Substitutions in a minibinder against a DUF2294 family protein

The target is a bacterial protein of the DUF2294 family, or possibly one domain of it. The site spans a face of beta strands, adjoining loops and part of a helix.

Target sequence: MKKLDPTMAEQVAHAVRVFQEQRTGYSPKAVTVVLSDDTLVVTLHEALSPAEKALSRTPEGAIQVQEYHRQLFRDSVDILRQEIKRITGVAVGEAAAEVETTTGAMVHAFTTGTMVQVFQLARRISMEVWSGNGSGDQPHTAEGLSC

Starting binder, 94 residues: SNEEDLKFKPYSPEDEKKLKEIIEFVKDLAEKRGEGLKGLLILIEVVLLARKFIVIISIEDLQKFIEEARKKGLSLEELLEEFKKFIEEAKKKQ

All structures here are predicted, and each verdict on binding comes from a calculation on them rather than a measurement. Every mutant alters the binder and is compared with the best design so far.

1. Q: Binder Leu43 grazes target Thr39 and Val41. What follows from changing leucine 43 to arginine? A: The predicted effect is strongly negative. The mutant cannot be placed reliably on the target, perhaps because a long, charged side chain fits poorly beside valine.

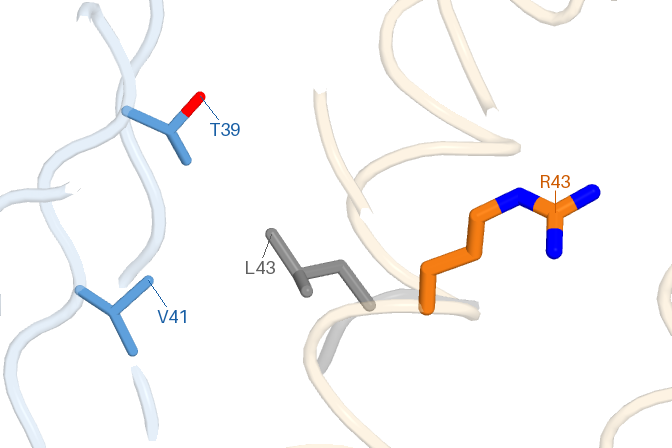
Leucine 43 to arginine near target Thr39 and Val41, with the old side chain gray, the new one orange and target residues blue. These views use one predicted model apiece and draw its polar contacts as dashes; the description keeps to bonds found in a majority of the models.

2. Q: Binder Ile23 rests against target Val34, Ser36, Thr39 and Val41. How does isoleucine 23 to phenylalanine fare? A: It ranks far lower, with no dependable binding arrangement. Both residues are hydrophobic, so the ring's size or shape is the likely problem.

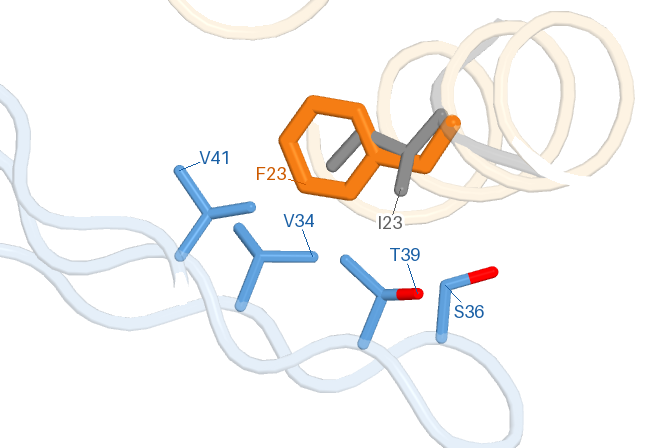
Isoleucine 23 to phenylalanine, with target Val34, Ser36, Thr39 and Val41.

3. Q: Binder Phe8, in a loop, lies against target Ala9, Glu10, Ala13 and Val33. What does phenylalanine 8 to lysine do? A: The substitution is computed to be very unfavorable, leaving the binder's placement uncertain. Despite the glutamate, this mostly nonpolar patch probably suits a positive charge poorly.

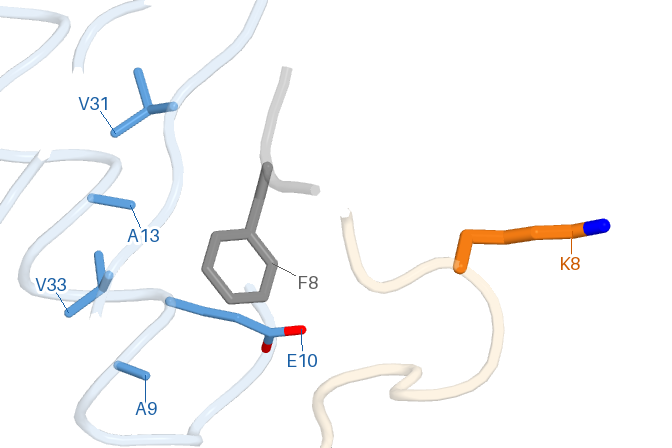
Phenylalanine 8 to lysine, with target Ala9, Glu10, Ala13 and Val33.

4. Q: Binder Leu6, in the first helix, just brushes target Lys29. What about leucine 6 to asparagine? A: The modelled interface improves, and the substitution is kept. Asn6 makes no lasting target contact. Binder Leu40 gains packing with target Ala109, while binder Lys20 and Ile23 leave target Ser36. These changes do not clearly explain the gain.

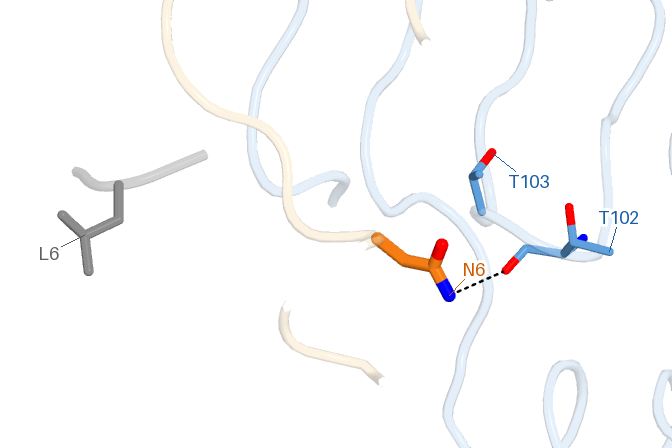
Leucine 6 to asparagine, with target Thr102 and Thr103.

5. Q: Binder Ile44, in the third helix, covers target Ala96, Ala97, Glu98, Val107 and Ala109. How does isoleucine 44 to tyrosine compare? A: The mutant ranks much lower and has no trustworthy docked position. A large ring with a hydroxyl plausibly disrupts the close fit between helix and strands.

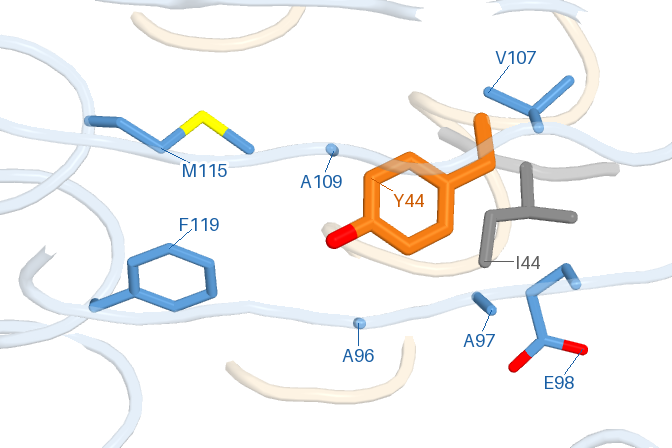
Isoleucine 44 to tyrosine, with target Ala96, Ala97, Glu98, Val107 and Ala109.

6. Q: Binder Lys52 forms a salt bridge with target Glu100. What is the effect of lysine 52 to tyrosine? A: The modelled interface deteriorates sharply. Tyr52 has no persistent target contact, though binder Ile23 returns to target Ser36. Losing the charge pair is the likely cost.

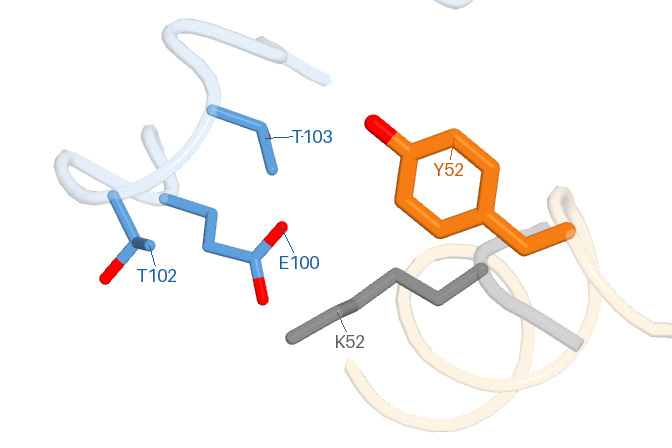
Lysine 52 to tyrosine, with target Glu100, Thr102 and Thr103.

7. Q: In the current model, binder Phe8 holds no steady target contact. What happens with phenylalanine 8 to arginine? A: The predicted effect is heavily negative. Arg8 finds no partner either, so contacts offer no explanation, but the lysine result also suggests that positive charge is unwelcome here.

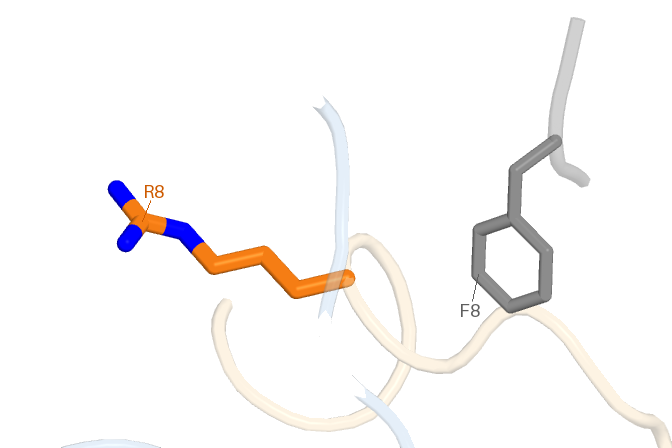
Phenylalanine 8 to arginine, with no target residue close enough to draw.

8. Q: Binder Phe8 lacks a steady partner, Lys27 pairs with target Asp38, and Leu40 meets target Glu94, Ala95, Ala109, Phe110 and Thr111. How do phenylalanine 8 to asparagine, lysine 27 to arginine and leucine 40 to valine fare together? A: The ranking is about unchanged, and the mutant is set aside. Asn8 stays unengaged, Arg27 hydrogen-bonds to target Thr39 and lies against Thr111, and Val40 touches target Glu94, Ala96 and Ala109. Elsewhere, binder Val47 gains packing with target Val107, and binder Tyr11 loses it with target Thr32. Gains and losses may cancel.

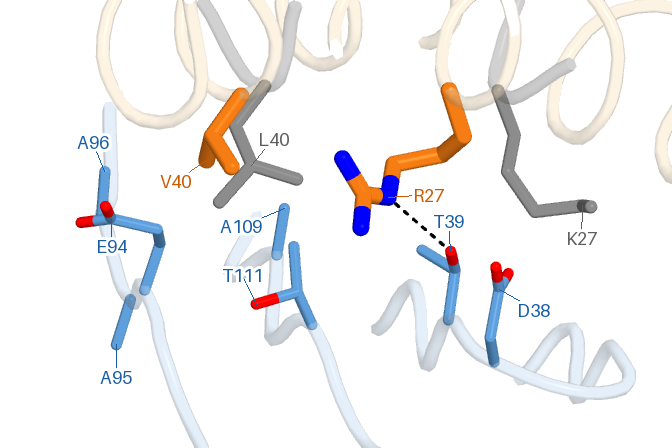
Leucine 40 to valine and lysine 27 to arginine, with target Asp38, Thr39, Glu94, Ala96, Ala109 and Thr111.

9. Q: Binder Lys27, in the second helix, makes a salt bridge with target Asp38. What does lysine 27 to arginine do alone? A: It is computed to be favorable and is carried forward. Arg27 keeps the bridge, hydrogen-bonds to target Thr39 and packs against Thr39 and Thr111. Its broad guanidinium group can apparently serve several partners, a benefit the previous mutant's other substitutions may have offset.

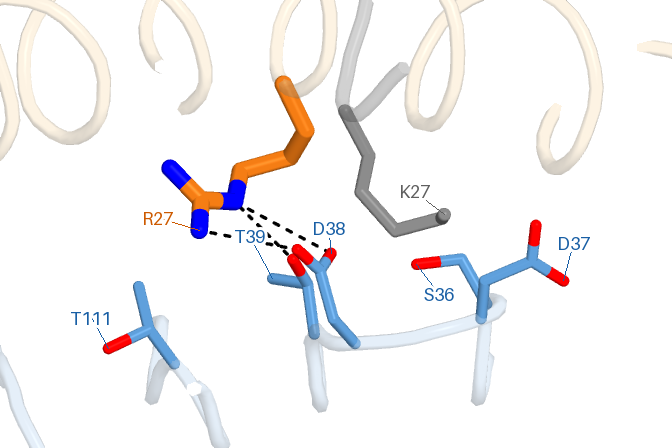
Lysine 27 to arginine, with target Asp38, Thr39 and Thr111.

10. Q: Binder Tyr11, in the loop, hydrogen-bonds to target Thr32 and rests on Thr32 and Val34. Where does tyrosine 11 to leucine rank? A: It ranks lower. Leu11 holds neither contact, probably because it lacks the ring's reach and hydroxyl. Binder Arg51 also gives up its bonds to target Glu100 and Thr103 and settles against Thr43.

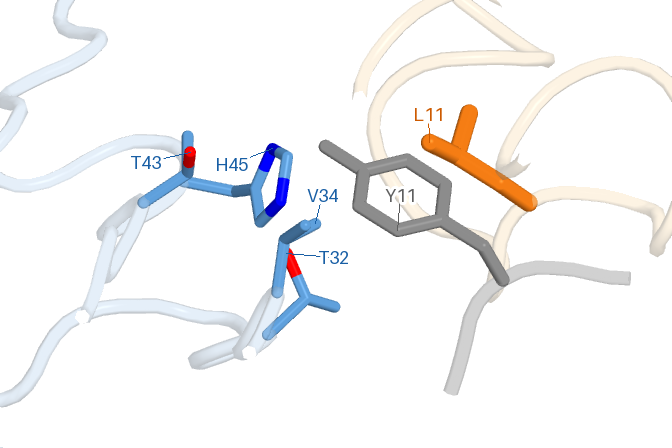
Tyrosine 11 to leucine, with target Thr32, Val34, Thr43 and His45.

11. Q: Binder Leu49 has no regular contact with the target. What comes of leucine 49 to isoleucine? A: The predicted effect is roughly neutral, so leucine stays. Ile49 is equally uninvolved, as seems reasonable for a conservative swap away from the interface.

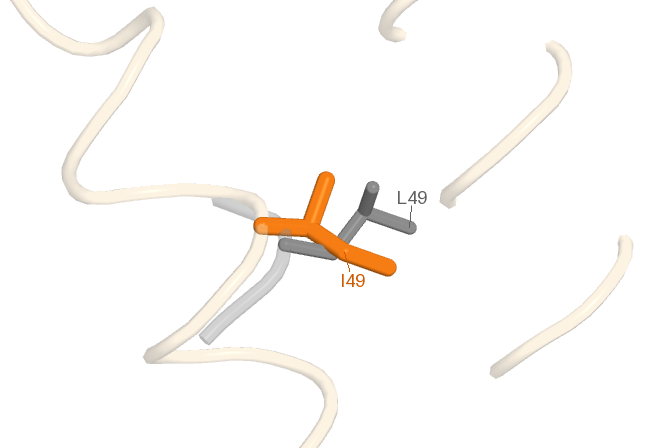
Leucine 49 to isoleucine, with no target residue near enough to show.

12. Q: Binder Phe8 now lies against target Ala9, Glu10, Ala13 and Val33, while Glu21 and Gly36 have no steady partners. What results from phenylalanine 8 to tyrosine, glutamate 21 to leucine and glycine 36 to lysine? A: The mutant ranks higher, and all three are kept. Tyr8 preserves the ring's contacts, Leu21 stays off the target, and Lys36 grazes target Glu94. Lysine might steady the helix or complement that acid, but no single substitution can be credited.

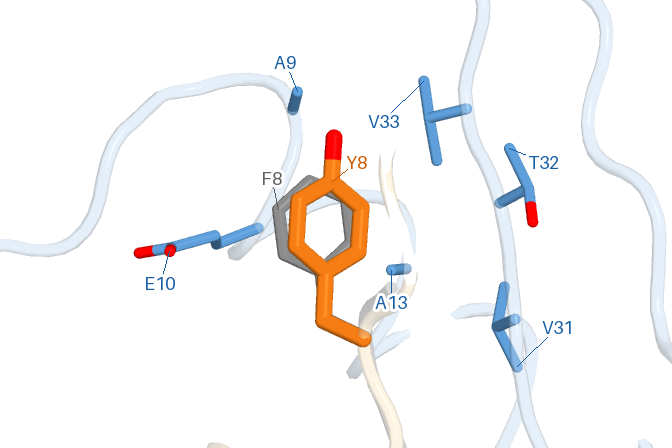
Phenylalanine 8 to tyrosine, with target Ala9, Glu10, Ala13 and Val33.

13. Q: Binder Tyr11 sits on target Thr32 and Val34, Leu40 on target Glu94, Ala95, Ala96, Ala109 and Thr111, and Leu48 on target Glu100, Ala105 and Val107. What about tyrosine 11 to glutamine, leucine 40 to histidine and leucine 48 to histidine? A: The combination is computed to be highly unfavorable, and no reliable complex emerges. Making three packing residues more polar probably undermines the fit, though their shares cannot be separated.

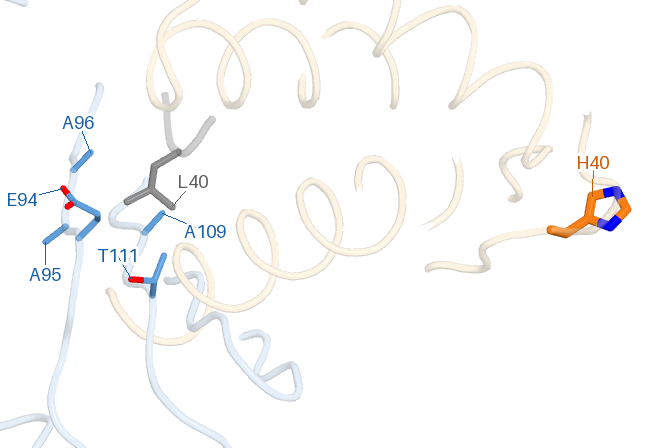
Leucine 40 to histidine, with target Glu94, Ala95, Ala96, Ala109 and Thr111.

14. Q: Binder Glu16 lightly touches target Val33 and Val34. How does glutamate 16 to isoleucine perform? A: The modelled interface deteriorates greatly. Ile16 only skims target Thr32 and Val34, and binder Arg51 gains contact with target Ala105. Such small changes leave the drop unexplained.

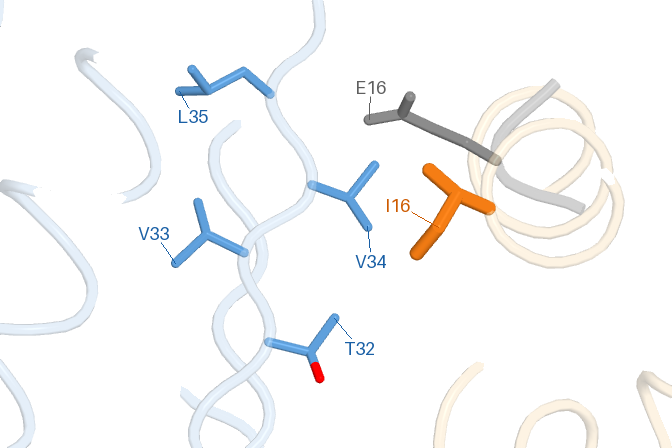
Glutamate 16 to isoleucine, with target Thr32, Val33, Val34 and Leu35.

15. Q: Binder Lys36 makes glancing contact with target Glu94. What does lysine 36 to arginine bring? A: The ranking hardly moves, and lysine remains. Arg36 offers the same charge and the same faint contact, which probably explains the tie.

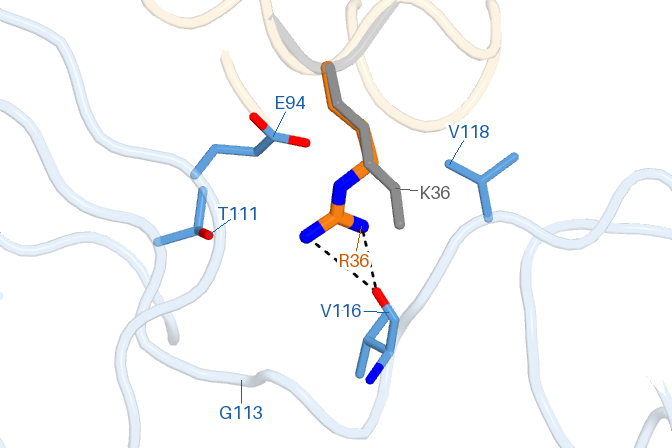
Lysine 36 to arginine, with target Glu94, Thr111, Val116 and Val118.

16. Q: Binder Lys7 lies against target Arg17 despite their like charges and hydrogen-bonds to Ser27 and, backbone to backbone, Val31. Binder Leu41 brushes target Ala96 and Glu98, and binder Arg51 bonds to target Glu100 and Thr103. What follows from lysine 7 to glutamate, leucine 41 to arginine and arginine 51 to valine? A: The predicted effect is severely negative. The binder shifts, Glu7 and Arg41 hold no steady contacts, and Val51 rests on target Thr43. Binder Leu40 and Ile44 leave target Ala109, with Ile44 reaching target Val116 and Val118. Lost polar anchors may be responsible, but no substitution is isolated.

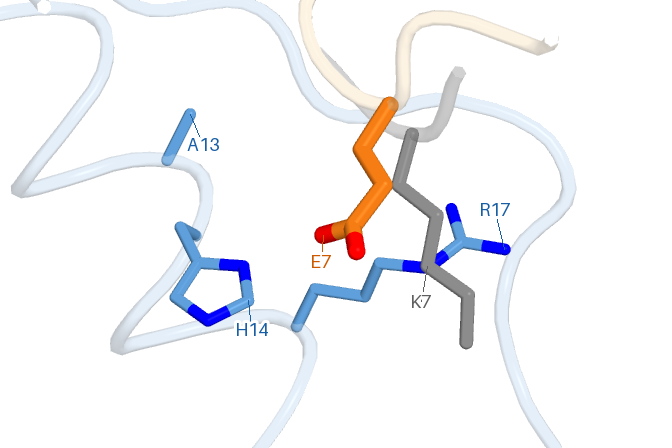
Lysine 7 to glutamate, with target Ala13, His14 and Arg17.

The best design overall is mutant 12, which ranks far higher than the start and has a confidently predicted interface. It carries leucine 6 to asparagine, phenylalanine 8 to tyrosine, glutamate 21 to leucine, lysine 27 to arginine and glycine 36 to lysine.

Final binder: SNEEDNKYKPYSPEDEKKLKLIIEFVRDLAEKRGEKLKGLLILIEVVLLARKFIVIISIEDLQKFIEEARKKGLSLEELLEEFKKFIEEAKKKQ

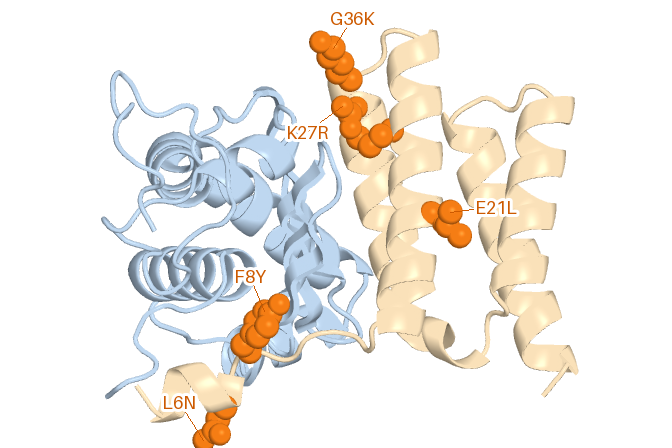
The final complex, with the target pale blue, the binder pale orange and side chains that differ from the start as orange spheres.

The predictions favor a binder with nonaromatic, hydrophobic side chains along the target's strands: Ile23 against target Val34 and Val41, and Leu40, Ile44 and Leu48 across target Ala96, Val107 and Ala109. The binder's loop does best with rings at positions 8 and 11, while its backbone at 7 and 9 pairs with target Val31. Positive charges belong opposite the target's acids, with binder Arg27 at Asp38, and binder Arg51 and Lys52 at Glu100.

The models argue against phenylalanine at binder position 23, tyrosine at 44 or 52, positive charge at 8 or 43, leucine at 11, isoleucine at 16, and making several packing residues polar at once.